Interviewer: How does this starting nanobody sit on its target, a 4'-phosphopantetheinyl transferase N-terminal domain-containing protein from Pseudomonadota?

Target: MQKKSSSSYHAEQVLATMLPSPPFYFEICDTPKDQRALHKSELSLITGASIKRQQDFCTGRFCAHQVLEKMGYKDIPLLADQYGAPLWPSGITGSISHSGGKAAAVAVQKKTFAH

Nanobody: EVQLQASGGGLVQAGGSLRLSCAASGRTSSIYVMAWFRQAPGKEREFVTAILLIFNVKSYTDSVKGRFTISRDNAKNTVYLEMNSLKPEDTAVYYCATMTRPGYVGNPDIEEYDYWGQGTQVTVSS

This is the structural model for those sequences.
């Protein structure tokens, strides 16, 4: 069974298990995006998807890139594993939520809290 | 255009429990984060806990982790702070605050919060 990105559950589970409580970065993107918002290496992730799925994906990735920029990770593609989960940069954990052309993203630096 | 009302404070003996409420009104659809801060006499206001509403993601300052729990009532635009195992050093005025813009949640992020309640007094006696 492929797990759909239910980002509120996934983000809550990941961040709730970290010790100590991390600070986190978040972004809200309420302007729908299209392929122009993606890094080139992300384009294959929407191959064959419906127009609505492409819009949700592009808006979600745009939002996640904004969060990563705040954390100092500029121009980094956010690819996916075989189950569709985002492959965050090493030392980063996060989540993406999207619906109806809007998106939100949250991410946290794991190394900061291990210290 | 967001108004916050904190309530539920009081006097309690060490080891006791209290539940604070923060009710939001006005343009509540713009609220992304609701948080609790506290200020003891002669001290600076400090972060206690926050919840990022869309993800239900919570953050706690180290001194309260495991003792305090932030939660929300989806139907009432209200968050709660359940405080257990209270200590005299928890004595403070507790303020709720909101973020209506994206940003950073963690200590020290007080400037990220744009609306504030009046506060509610918590006093923990020995």
């Amino acid at each position: 069974m492929q797990k759909k990105s239910s980002s509120s559950y996934h983000a809550e589970q990941v961040l709730a298990t970290m010790l100590p409580s991390p600070p986190f970065y978040f972004e809200i993107c309420d302007t729908p995006k299209d392929q122009r918002a993606l890094h080139k290496s992300e384009l294959s992730l929407i191959t064959g998807a419906s127009i609505k799925r492409q819009q949700d994906f592009c808006t979600g990735r745009f939002c996640a890139h904004q969060v990563l920029e705040k954390m100092g990770y500029k121009d980094i593609p956010l690819l996916a594993d075989q189950y569709g989960a985002p492959l965050w940069p090493s030392g980063i954990t996060g989540s993406i939520s999207h619906s109806g052309g809007k998106a939100a993203a949250v991410a946290v630096q794991k190394k900061t809290f291990a210290h | 255009e967001v108004q916050l009302q904190a309530s539920g404070g009081g006097l309690v003996q060490a080891g006791g429990s209290l539940r604070l409420s923060c009710a939001a009104s006005g343009r509540t659809s713009s609220i992304y984060v609701m948080a609790w801060f506290r200020q003891a006499p002669g001290k600076e206001r400090e972060f206690v806990t926050a919840i990022l509403l869309i993800f239900n993601v919570k953050s706690y300052t180290d001194s309260v982790k495991g003792r305090f729990t932030i939660s929300r009532d989806n139907a009432k635009n209200t968050v709660y702070l359940e405080m257990n195992s209270l200590k005299p050093e928890d004595t403070a005025v507790y303020y709720c605050a909101t973020m209506t813009r994206p940003g950073y949640v963690g200590n020290p992020d007080i400037e990220e919060y744009d609306y504030w309640g009046q506060g509610t007094q918590v006093t923990v006696s020995s």

Designer: Numbering each chain sequentially, CDR3 residues G103 and V105 form backbone hydrogen bonds with target F26 and F24. Side chains from all three CDRs gather around target F26, while binder F55 lies against the target strands carrying S95 and V106. These structures and all binding outcomes are computed predictions, not measurements.

Interviewer: Binder V105 rests against target F24 and F26. Could V105T give a tighter hold?

Designer: No, a looser hold is predicted, with no reliable placement. A hydroxyl probably suits those rings less than a methyl.

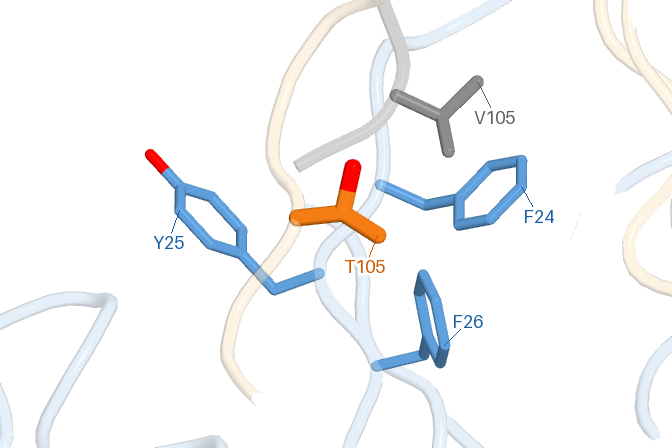
V105T overlaid on the earlier pose, with the old side chain gray, the new one orange, and target F24, Y25 and F26 blue. The close-ups each come from a single predicted structure, whose polar contacts are dashed; the description keeps to bonds found in a majority of the models.

Interviewer: Binder G103 bonds to target F26's backbone. How would G103P change the interaction?

Designer: It would greatly weaken predicted binding, leaving the pose uncertain. Proline lacks an amide hydrogen and restricts the backbone, which likely disrupts that pairing.

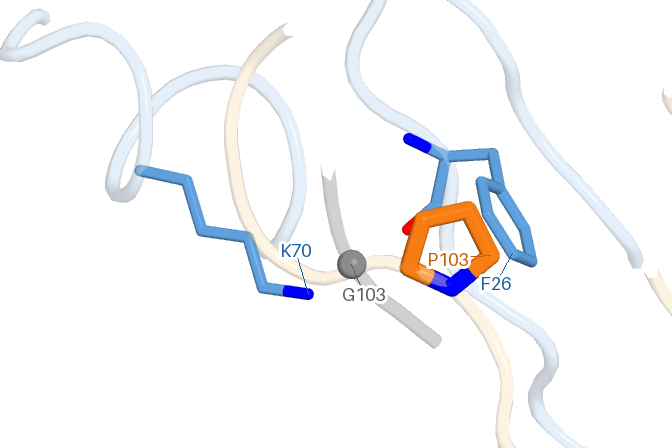
G103P overlaid on the earlier pose near target F26 and K70.

Interviewer: Binder F55 touches target S8, S95 to S97 and A104 to V106. Would F55V make a poorer binder?

Designer: Yes, a far poorer one is expected, with no clear pose. Valine may be too short to span that patch.

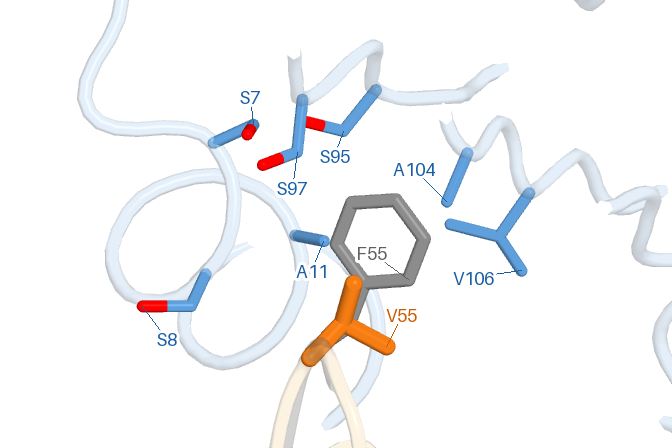
F55V overlaid on the earlier pose near target S95, S97, A104 and V106.

Interviewer: Would V105F, against target F24 and F26, improve on the baseline?

Designer: Yes, a predicted improvement, and it becomes the baseline. F105 keeps the same partners and backbone bond, perhaps covering the rings more fully, though binder S59 loses target F24 and binder P102 loses target F26 and I28.

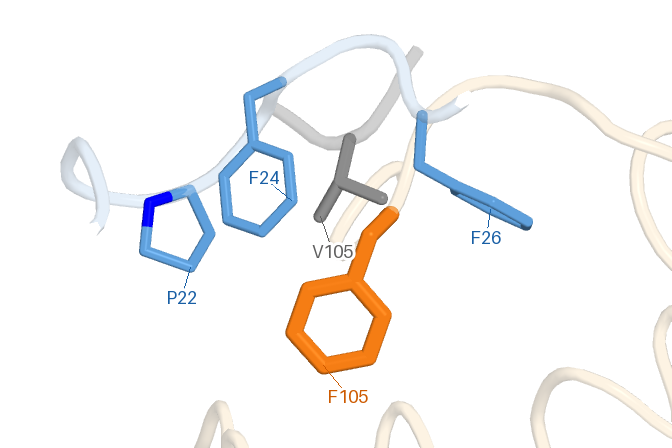
V105F beside target P22, F24 and F26.

Interviewer: Binder L52 now touches target F24 and F26. Could L52M tighten the hold?

Designer: No, the modelled hold loosens. Methionine keeps both partners, but binder F55 loses target V106 and binder V57 loses target F24. Its different shape may unsettle its neighbors.

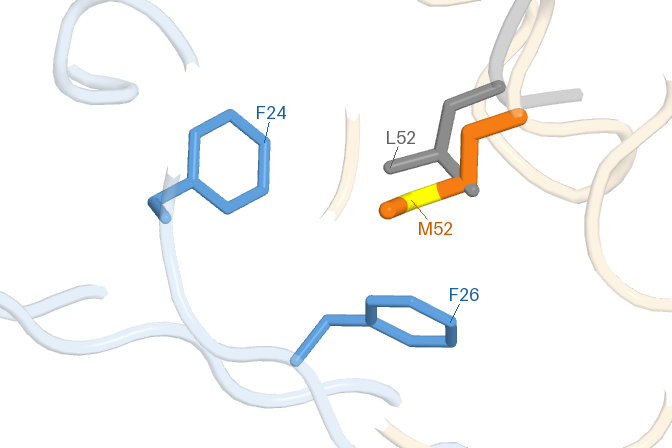
L52M beside target F24 and F26.

Interviewer: What would G103F do at the backbone bond to target F26?

Designer: It would sharply weaken predicted binding. No dependable pose emerges, possibly because the loop needs glycine's small size or flexibility.

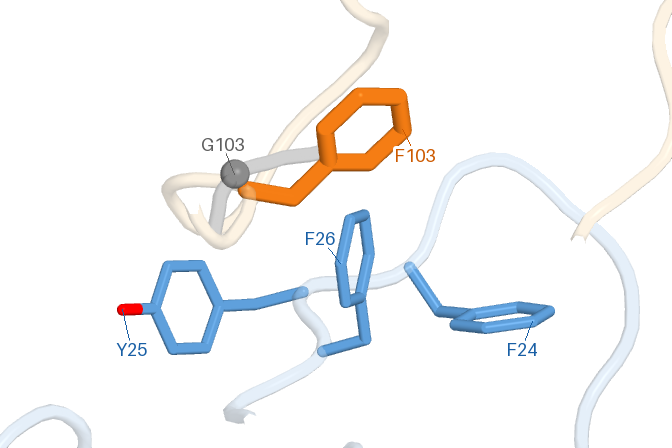
G103F overlaid on the earlier pose near target F24, Y25 and F26.

Interviewer: Suppose L52Y replaces the leucine against target F24 and F26. Is the binder poorer?

Designer: Yes, far poorer in the prediction, and without a settled pose. Tyrosine may crowd the target's rings.

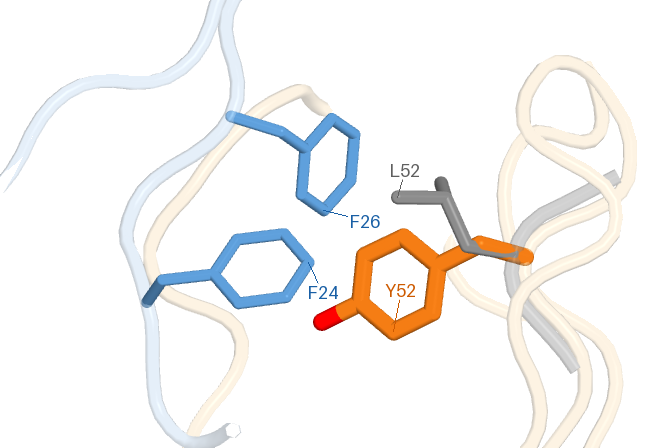
L52Y overlaid on the earlier pose near target F24 and F26.

Interviewer: Binder F55 now meets target S97 and A104 to V106, while G103 pairs with target F26. Would F55N+G103W be an improvement?

Designer: No, a large predicted setback, with placement unresolved. Lost hydrophobic surface at 55 or added bulk at 103 could be responsible.

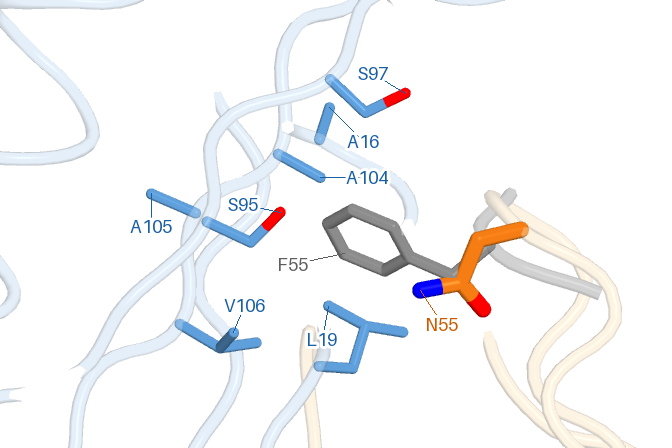
F55N overlaid on the earlier pose near target S97, A104, A105 and V106.

Interviewer: Could G103S, at that same bond to target F26, give a tighter hold?

Designer: No, a much looser one is expected, with no trustworthy pose. Even a small side chain seems unwelcome.

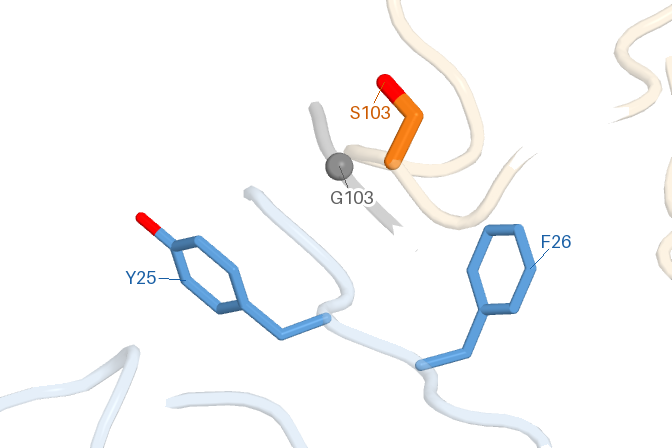
G103S beside target Y25 and F26.

Interviewer: Binder Y104 now lies against target F24 and Y25. How would Y104V affect the interaction?

Designer: It would strengthen predicted binding, so this mutant becomes the baseline. V104 touches target P23 and Y25, and binder S59 and P102 recover their lost contacts. Compact, branched valine may help the loop lie along the target's strand.

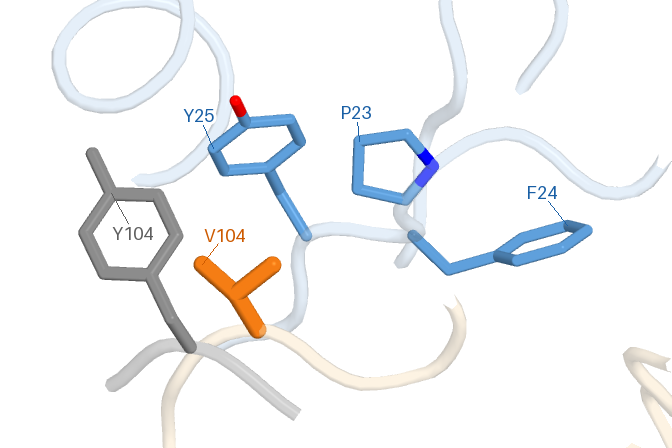
Y104V beside target P23, F24 and Y25.

Interviewer: Binder F55 now covers target S95 to S97 and A104 to V106; binder I110 has no consistent contact. Would F55M+I110T make a poorer binder?

Designer: No, a better one is predicted, and both changes carry forward. M55 keeps that patch except S97, T110 makes no lasting contact, and binder I54 gains target S99. Flexible methionine may fit more comfortably, but neither change can be credited separately.

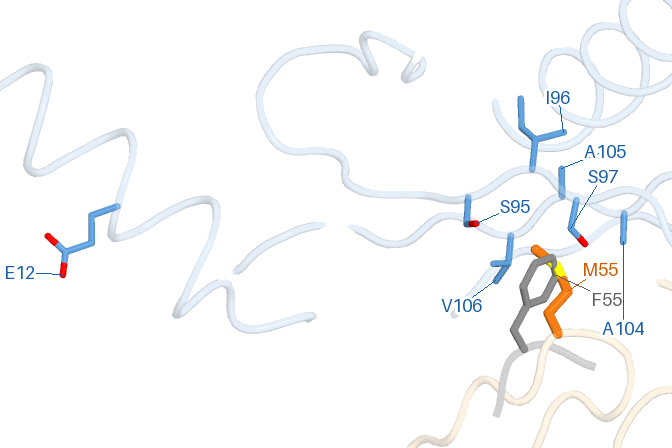
F55M beside target S95 to S97 and A104 to V106.

Interviewer: Binder P102 sits on target F26, E27 and I28. Would switching to P102F improve things?

Designer: No, a major computed setback, without a convincing pose. Proline's compact, rigid ring probably shapes the loop for the adjacent backbone bond.

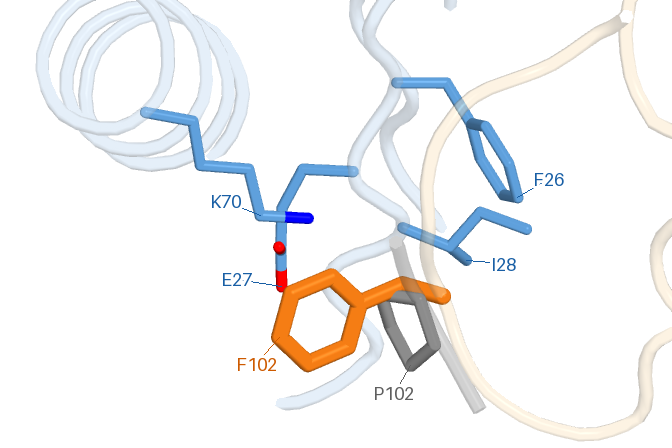
P102F beside target F26, E27, I28 and K70.

Interviewer: Binder L52 now bridges target F26 and V106. Could L52N tighten the hold?

Designer: No, the predicted hold is far looser. Asparagine only grazes target F26, the binder shifts, and its I54 and N107 lose target S99 and P23, respectively. A polar amide likely suits this hydrophobic spot poorly.

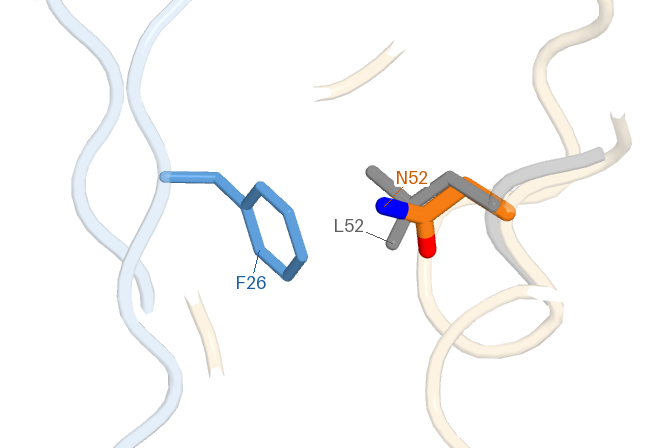
L52N near target F26, with the old binder overlaid on the new pose.

Interviewer: How would L52T alter that interaction with target F26 and V106?

Designer: It would greatly weaken modelled binding, leaving no clear placement. Threonine is probably too short and polar.

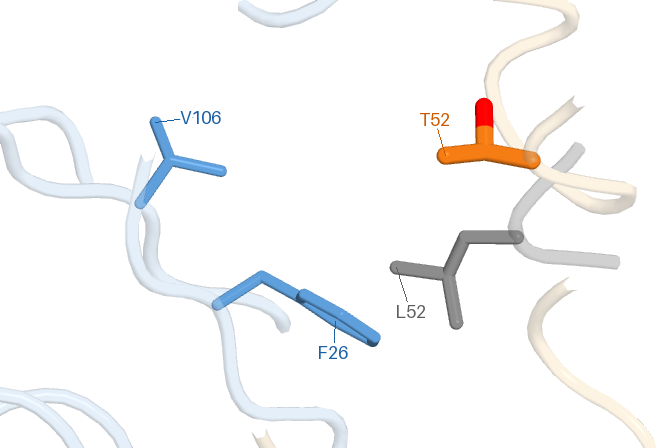
L52T beside target F26 and V106.

Interviewer: Suppose F105V restores valine against target F24 and F26. Is the binder poorer?

Designer: Yes, far poorer by prediction. Both partners and the backbone bond remain, and binder D62 and K65 gain target P20 and M18. However, binder L52, P102 and N107 lose target V106, I28 and P23, respectively. The phenyl ring may help seat the wider interface.

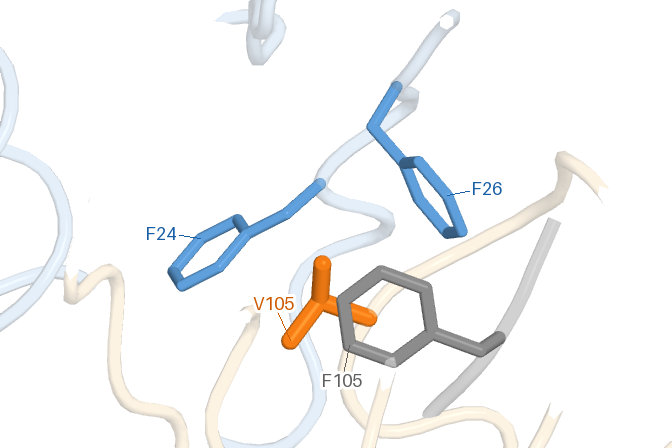
F105V beside target F24 and F26.

Interviewer: Binder Y32 touches target F26 and I28, and binder F105 touches target F24 and F26. Would Y32F+F105Y improve on the baseline?

Designer: No, a large setback is predicted. Both residues keep their partners, but the pose moves, and binder P102 and N107 lose target F26 and P23. Removing one hydroxyl or adding the other could be the cause.

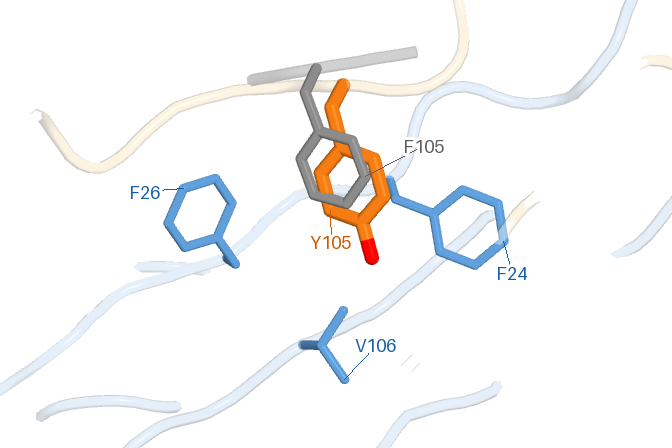
F105Y beside target F24, F26 and V106.

Interviewer: Binder G103 and F105 bond to the backbone of target F26 and F24. Could G103S+F105V give a tighter hold?

Designer: No, a much looser computed hold. Both bonds survive, but the contacts lost with F105V alone disappear again. Serine can evidently keep the backbone bond, so contacts alone don't explain the preference for glycine.

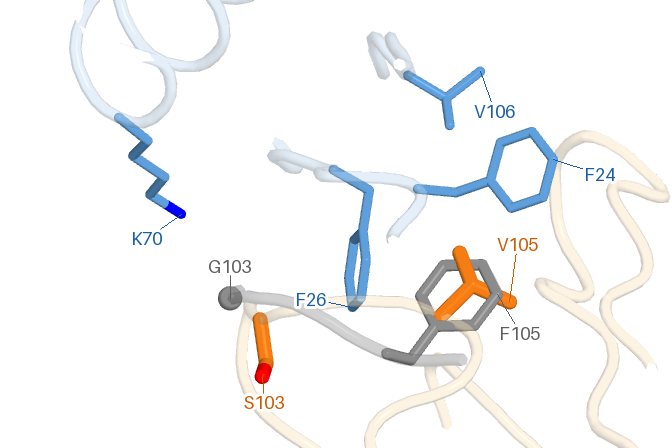
G103S+F105V beside target F24, F26, K70 and V106.

Interviewer: Which design comes out best overall?

Designer: F55M+Y104V+V105F+I110T, which is predicted to bind far better than the start and has a confidently modelled interface.

Final design: EVQLQASGGGLVQAGGSLRLSCAASGRTSSIYVMAWFRQAPGKEREFVTAILLIMNVKSYTDSVKGRFTISRDNAKNTVYLEMNSLKPEDTAVYYCATMTRPGVFGNPDTEEYDYWGQGTQVTVSS

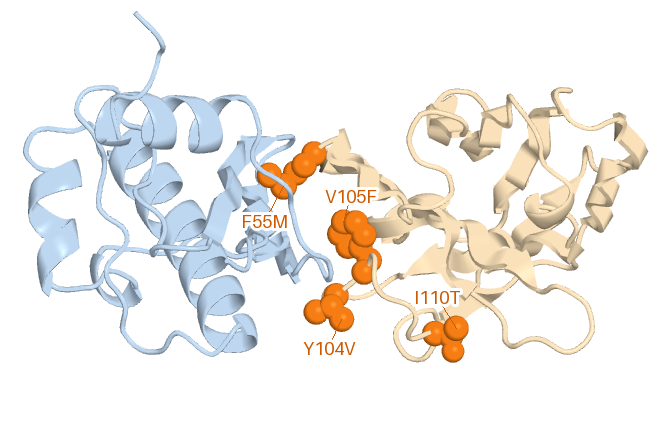
The final complex, with the target pale blue, the binder pale orange and the changed side chains as orange spheres.

Interviewer: What does this target want from a binder?

Designer: The predictions favor backbone pairing with target F24 and F26, surrounded by closely fitted hydrophobic side chains. In CDR3, that means proline at 102, glycine at 103, compact valine at 104 and phenylalanine at 105. Binder Y32, V33 and M99 also surround target F26, though their individual importance is untested.

In CDR2, they favor leucine at 52, between target F26 and V106, and a long hydrophobic side chain at 55 across the target strands carrying S95 and V106. Phenylalanine serves there, and methionine does better when accompanied by T110.

They disfavor side chains at binder position 103, a bulky aromatic at 102, valine or threonine at 105, a short residue at 55, and polar, aromatic or more flexible replacements for leucine at 52.